Scientist: The target is a regulator of nucleoside diphosphate kinase from Phenylobacterium, possibly just one domain: MTTDLPPIYATSEDYERLTALRDKLRPGPGARLLFDELARLQVAAPDVEPFARLGARVRYLNAQNQRIKTARLVMPKEETLHESSVTVTSPMGAALLGLQAGREFAWRDHGGSHRRVTVLEILD

The starting design is a 64-residue minibinder: HPPYGPYDGTREDLVVYALYLMRKYKGKYSPSTLKEAQKKFRKKSKAELQALIQEYNKKIEAQQ

Backbone model:
């Protein structure tokens, strides 16, 4: 590993769904973060602490605007099924994917600005 | 140093963040101590929680 990145996890079912999604995505600058994160996902062993799996509600701090939000991490086609959701194909959703509570992740957005998220809690 | 003002969220969001910062600042708390802290934080107003959060962030920054 050439950078100090937090580990990220997926269930075996989610890994298959996310791999299928990756195969349908068009390469481009807007998708780079998601591609990078999908490439480093690990299938979770049974003893791994809770993480931001698909369908989980995640409480997180957005460092850019200092807002704390709770949202359900979803596949794009599931976005309308929940009142407060974040799709895995969005920059924030890609950043949250697979993180455990207490972890921070930083990335550069489309315009080069530094972004950071902190996962405060994984709910259900 | 907050860039745009106090941290924003529901009161419960602020309680959760305050507990996270408390653990980050000192790091060694029993489950019962954390539960007691949670009860105390849940009695605070949003403004009191925002002030506490700013104080913790300042203390954490000073340690680094």
């Amino acid at each position: 590993m050439t950078t100090d990145l937090p580990p990220i996890y997926a269930t075996s079912e989610d890994y298959e769904r996310l791999t299928a999604l990756r195969d349908k995505l068009r390469p481009g600058p807007g998708a780079r973060l998601l591609f990078d994160e999908l490439a480093r996902l690990q299938v979770a062993a049974p003893d791994v602490e809770p993480f931001a799996r698909l369908g989980a509600r995640v409480r997180y701090l957005n460092a850019q605007n200092q807002r704390i939000k709770t949202a359900r991490l979803v596949m794009p086609k599931e976005e309308t099924l929940h009142e407060s959701s974040v799709t895995v194909t969005s920059p924030m959703g890609a950043a949250l994917l697979g993180l455990q509570a207490g972890r921070e992740f930083a990335w550069r957005d489309h315009g080069g600005s530094h972004r950071r998220v902190t996962v405060l809690e994984i709910l259900d | 140093h907050p860039p745009y003002g106090p941290y924003d969220g529901t009161r419960e969001d602020l309680v959760v963040y305050a507990l996270y910062l408390m653990r980050k600042y000192k790091g060694k708390y029993s489950p019962s101590t954390l539960k007691e802290a949670q009860k105390k934080f849940r009695k605070k107003s949003k403004a009191e929680l925002q002030a506490l959060i700013q104080e913790y962030n300042k203390k954490i920054e000073a340690q680094q």

Where do they meet?

Colleague: Mostly on the target's strands, where nonpolar Leu61, Ile68 and Leu120 lie among polar Arg59, Gln66, Arg67, Glu104 and Thr118. The binder covers this site with a loop and its first helix. All structures and outcomes here are predictions, with no affinity measurements behind them.

Scientist: The first trial puts glutamate in place of the binder's Asp13 and tryptophan in place of its Tyr20. Asp13 salt-bridges the target's Arg59 and touches Ile68; Tyr20 hydrogen-bonds to the target's Glu104 and rests on Thr118 and Leu120. What happens?

Colleague: It ranks much lower, with no reliable binding geometry. Glutamate keeps the charge but reaches farther, while tryptophan is bulkier and lacks the hydroxyl. Either could spoil the fit.

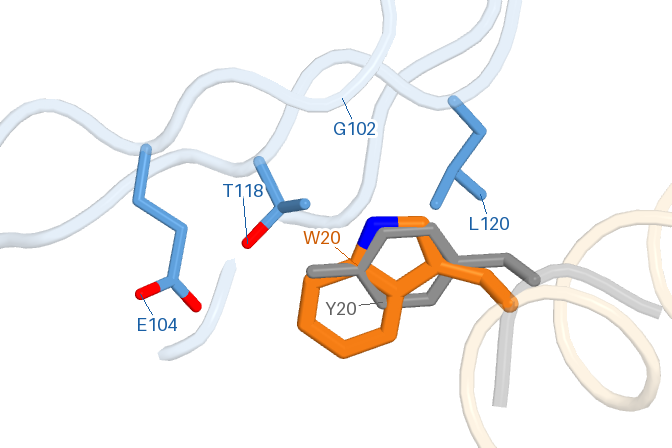
Tryptophan in place of Tyr20 near Glu104, Thr118 and Leu120, with the old side chain gray, the new one orange and target residues blue. Only one of the repeated predictions is pictured each time, with dashes for its possible hydrogen bonds; the description keeps to bonds found in a majority of the models.

Scientist: What about arginine in place of Tyr7, which lies against the target's Leu61 and Gln66, and isoleucine in place of Val16, against its Arg59?

Colleague: That is predicted to impair binding severely, leaving the binder's position uncertain. A charge may suit Leu61 poorly, or isoleucine may crowd Arg59.

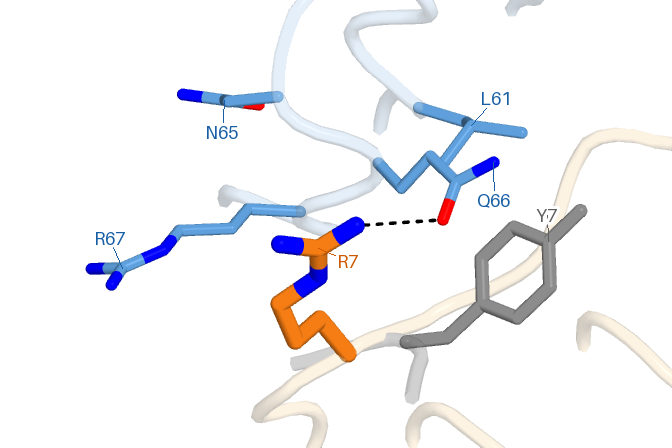
Arginine in place of Tyr7, near the target's Leu61 and Gln66.

Scientist: Suppose arginine goes in place of Glu12, which grazes the target's Arg59, with glutamate again in place of its salt-bridge partner Asp13?

Colleague: The variant ranks far lower and has no dependable placement. Arg12 might repel the target's arginine, though the longer acid could also be responsible.

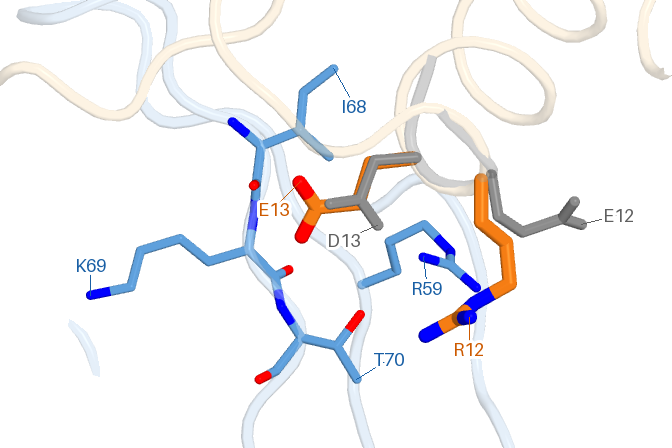
Arginine in place of Glu12 and glutamate in place of Asp13, overlaid on the earlier pose near the target's Arg59 and Ile68.

Scientist: And threonine in place of both Gly5, which brushes the target's Gln66, and Tyr7, on Leu61 and Gln66?

Colleague: It ranks lower. Thr5 still only brushes Gln66, and Thr7 holds no lasting contact. The binder's Tyr4 now touches Gln66, but its Asp8 loses backbone hydrogen bonds to Gln66 and Ile68. Losing the ring or glycine's flexibility may unsettle the loop.

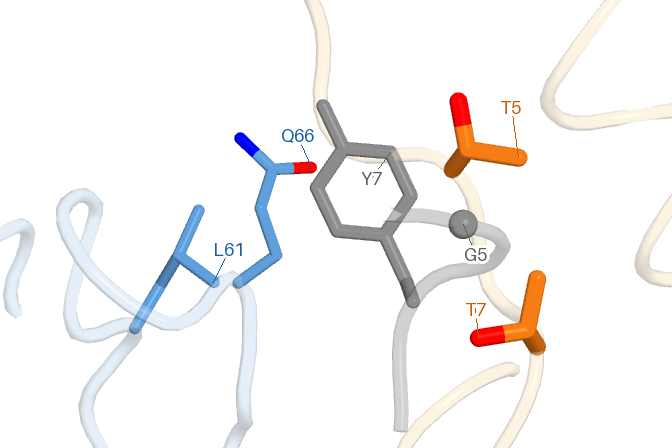
Threonine in place of Gly5 and Tyr7, beside the target's Leu61 and Gln66.

Scientist: Next is tyrosine in place of Glu12, at the fringe of the target's Arg59, and methionine in place of Tyr17, which covers its Leu61, Ile68 and Leu120.

Colleague: Predicted binding is badly impaired, and no convincing arrangement emerges. Flexible methionine may cover that nonpolar patch less well than a broad ring, although Tyr12 may contribute.

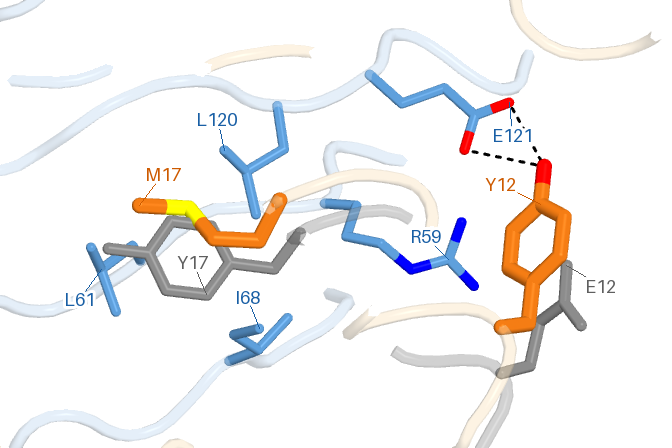
Tyrosine in place of Glu12 and methionine in place of Tyr17, near the target's Arg59, Leu61, Ile68 and Leu120.

Scientist: How about glutamine in place of Pro3, which skims the target's Gln66, and leucine in place of Asp8? That aspartate salt-bridges the target's Arg67 and bonds backbone to backbone with Gln66 and Ile68.

Colleague: This is predicted to improve binding and becomes the working design. Gln3 hardly touches Gln66. Leu8 keeps the backbone bonds and lies against Arg67. Arginine's hydrocarbon stem may reward packing more than an exposed salt bridge pays, but neither replacement is isolated.

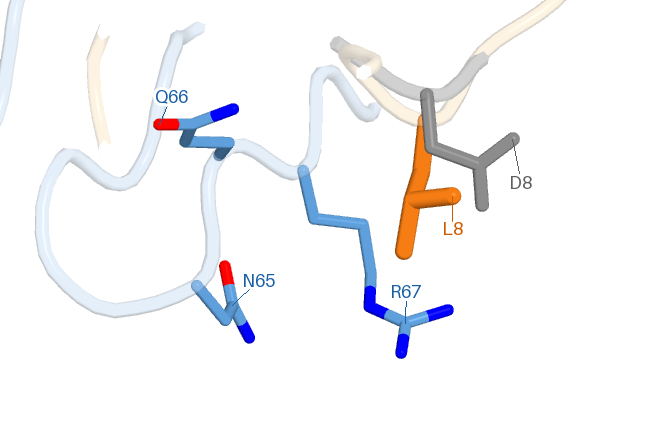
Leucine in place of Asp8, beside the target's Gln66 and Arg67.

Scientist: From there, take lysine in place of Tyr7, on the target's Leu61 and Gln66, and phenylalanine in place of Tyr20, which bonds to its Glu104 and now touches Gly102 alongside Thr118 and Leu120.

Colleague: That ranks far below the working design, without a trustworthy pose. Phenylalanine cannot make the hydroxyl's hydrogen bond, and lysine trades a ring for a charge; either might explain it.

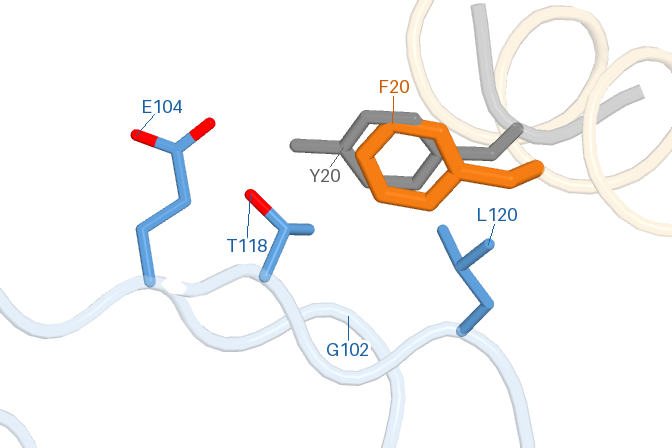
Phenylalanine in place of Tyr20, near the target's Gly102, Glu104, Thr118 and Leu120.

Scientist: What of glutamine in place of Pro6, whose backbone bonds to the target's Gln66, and lysine in place of Arg23, which has no stable target contact?

Colleague: The pair ranks higher, so both replacements join the working design. Gln6 keeps the backbone bond, and Lys23 stays clear of the target. These contacts don't explain the gain.

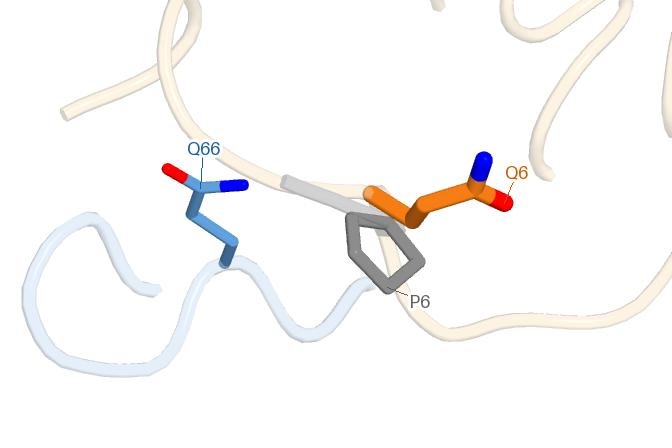
Glutamine in place of Pro6, beside the target's Gln66.

Scientist: Now aspartate returns in place of Leu8, which rests on the target's Arg67, with arginine in place of Lys24, which salt-bridges its Glu104.

Colleague: Together they are predicted to impair binding. Asp8 keeps the backbone bonds, and both new residues form salt bridges. The binder's Tyr7 gains a hydrogen bond to Gln66 and contact with Ile68, and Asp13 bonds to Thr70. However, Gln6 loses its bond to Gln66, and Tyr20 loses Gly102 and its bond to Glu104. This fits a preference for leucine, though Arg24 might instead disturb Tyr20.

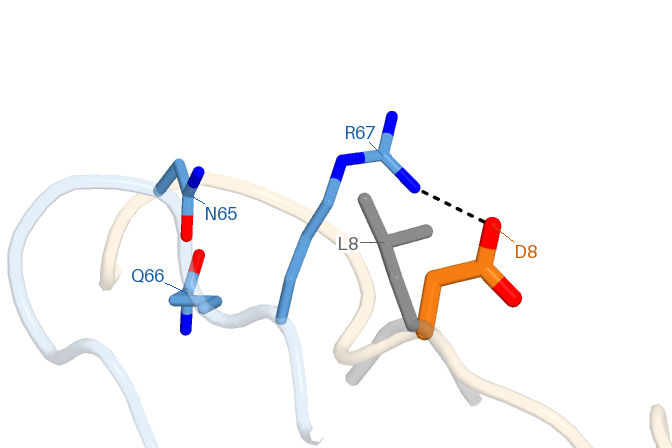
Aspartate in place of Leu8, beside the target's Gln66 and Arg67.

Scientist: And tyrosine in place of Leu8, on the target's Arg67, with tryptophan in place of Leu14, which just reaches its Ile68?

Colleague: The ranking drops steeply, and the binder has no clear placement. Either large ring might crowd the loop's backbone pairing.

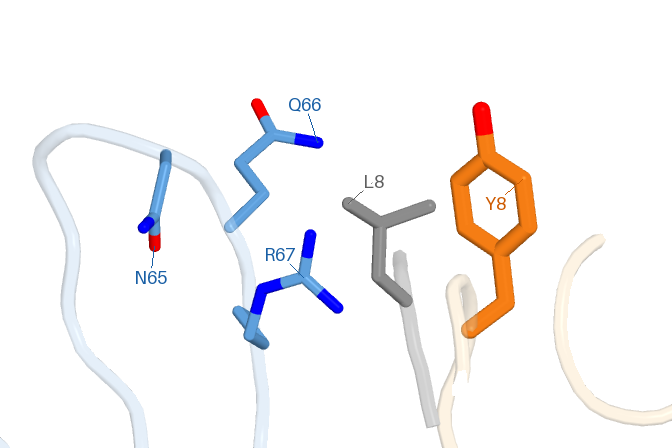
Tyrosine in place of Leu8, overlaid on the earlier pose near the target's Gln66 and Arg67.

Scientist: Consider leucine in place of Tyr7, against the target's Leu61 and Gln66, and phenylalanine in place of Glu12, marginally touching its Arg59.

Colleague: It ranks much lower, with the geometry unresolved. Nonpolar character alone may not substitute for tyrosine's shape, or losing the acid near Arg59 may matter.

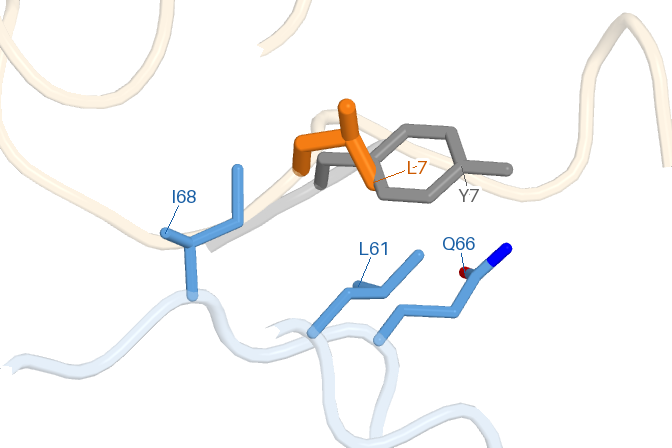
Leucine in place of Tyr7, near the target's Leu61, Gln66 and Ile68.

Scientist: What if histidine goes in place of that same Tyr7, and proline in place of Asp13, which contacts the target's Arg59 and Ile68?

Colleague: Those replacements are predicted to impair binding sharply; no pose is credible. Proline removes the charge and may distort the helix, obscuring any effect of histidine's smaller ring.

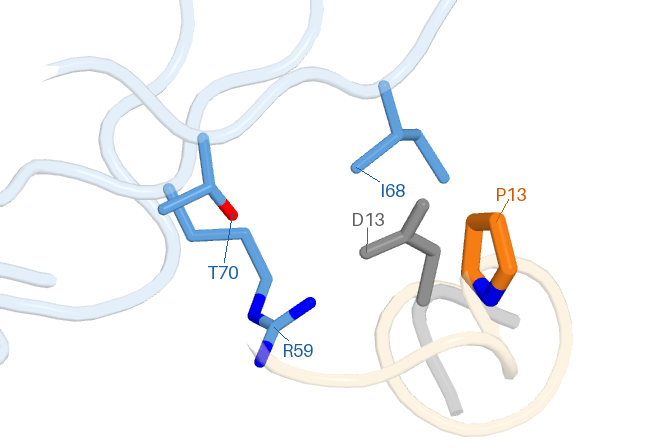
Proline in place of Asp13, overlaid on the earlier pose near the target's Arg59 and Ile68.

Scientist: Then leucine in place of Gln6, backbone-bonded to the target's Gln66, and histidine in place of Tyr17, over its Leu61, Ile68 and Leu120?

Colleague: Far lower in rank, with no settled pose. Histidine is smaller and more polar, plausibly a poor cover for three nonpolar side chains, though Leu6 cannot be excluded.

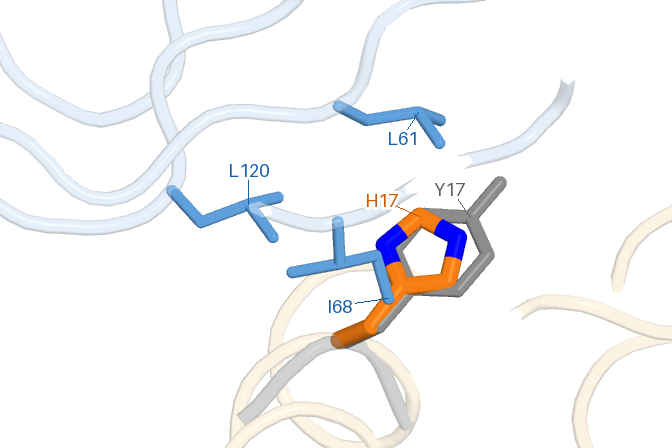
Histidine in place of Tyr17, near the target's Leu61, Ile68 and Leu120.

Scientist: Another trial has asparagine in place of Asp13, paired with the target's Arg59, and proline in place of Tyr20, bonded to its Glu104.

Colleague: Expected binding is greatly impaired, and the complex is poorly defined. Asparagine keeps the size but loses the charge; proline removes the aromatic ring and could kink the helix.

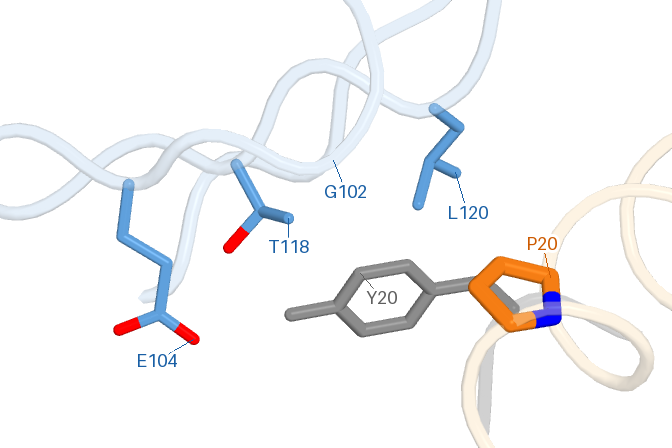
Proline in place of Tyr20, overlaid on the earlier pose near the target's Glu104, Thr118 and Leu120.

Scientist: How does valine in place of Glu12, barely reaching the target's Arg59, fare with tyrosine in place of Lys24, salt-bridged to its Glu104?

Colleague: It ranks far lower, and where it sits is unclear. Each replacement removes a charge near an opposite one on the target, which may be the cost.

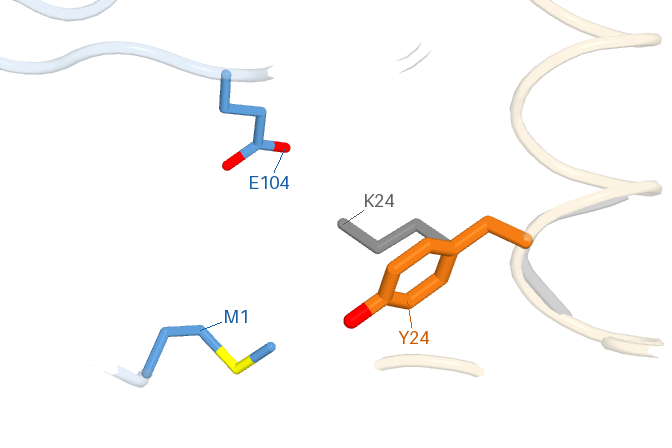
Tyrosine in place of Lys24, overlaid on the earlier pose near the target's Glu104.

Scientist: Val16 now touches the target's Arg59, Leu120 and Glu121, and Tyr20 spans its Gly102, Glu104, Thr118 and Leu120. What about lysine in place of Val16 and asparagine in place of Tyr20?

Colleague: The prediction is heavily impaired binding, with no reliable pose. Lysine brings positive charge near Arg59, and asparagine is probably too short to reproduce tyrosine's contacts.

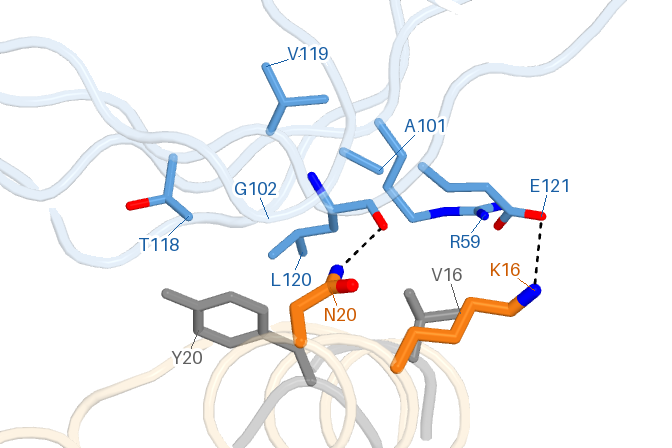
Lysine in place of Val16 and asparagine in place of Tyr20, near the target's Arg59, Thr118, Leu120 and Glu121.

Scientist: And methionine in place of Asp13, with aspartate in place of Val16, both touching the target's Arg59?

Colleague: That ranks lower, and the binder sits differently. Met13 meets the target's Arg22, Phe35 and Ala39, while Asp16 makes no persistent contact. Losing the salt bridge and valine's packing may release the original site.

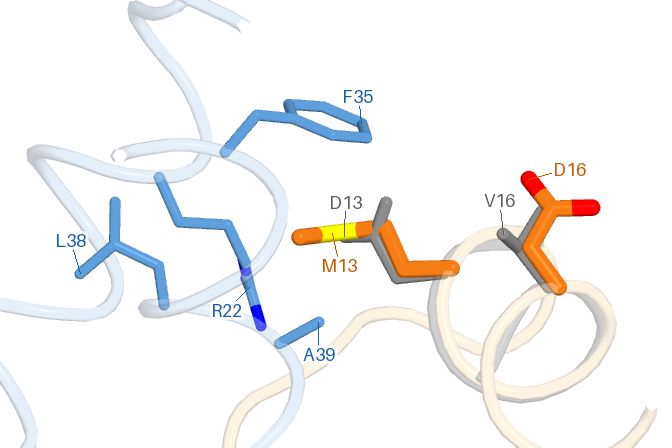
Methionine in place of Asp13 and aspartate in place of Val16, with the old binder overlaid on the new pose near the target's Arg22, Phe35 and Ala39.

Scientist: Which design comes out best?

Colleague: The working design carrying Gln3, Gln6, Leu8 and Lys23, which ranks far above the start and has a confidently predicted interface: HPQYGQYLGTREDLVVYALYLMKKYKGKYSPSTLKEAQKKFRKKSKAELQALIQEYNKKIEAQQ

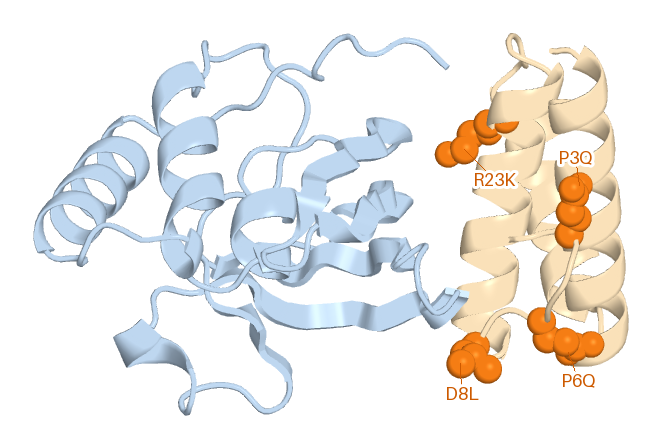
The final complex, with the target pale blue, the binder pale orange and side chains differing from the start as orange spheres.

Scientist: So what does this target want?

Colleague: The predictions favor a binder loop whose backbone bonds to the target's Gln66 through positions 5, 6 and 8, and to Ile68 through 8. Tyr7 covers the target's Leu61, and medium-sized, nonpolar Leu8 lies along Arg67.

On the binder's helix, they favor short, acidic Asp13 at the target's Arg59, compact Val16 beside Leu120, and broad Tyr17 over Leu61, Ile68 and Leu120. Tyr20 supplies a ring for Thr118 and Leu120 and a hydroxyl for Glu104, which also pairs with positive Lys24.

They discourage replacing those three tyrosines or the acids at 12 and 13, putting charge at 16, adding bulky rings at 8 or 14, and placing proline in the helix. Every trial changes two residues, so each individual preference remains an inference.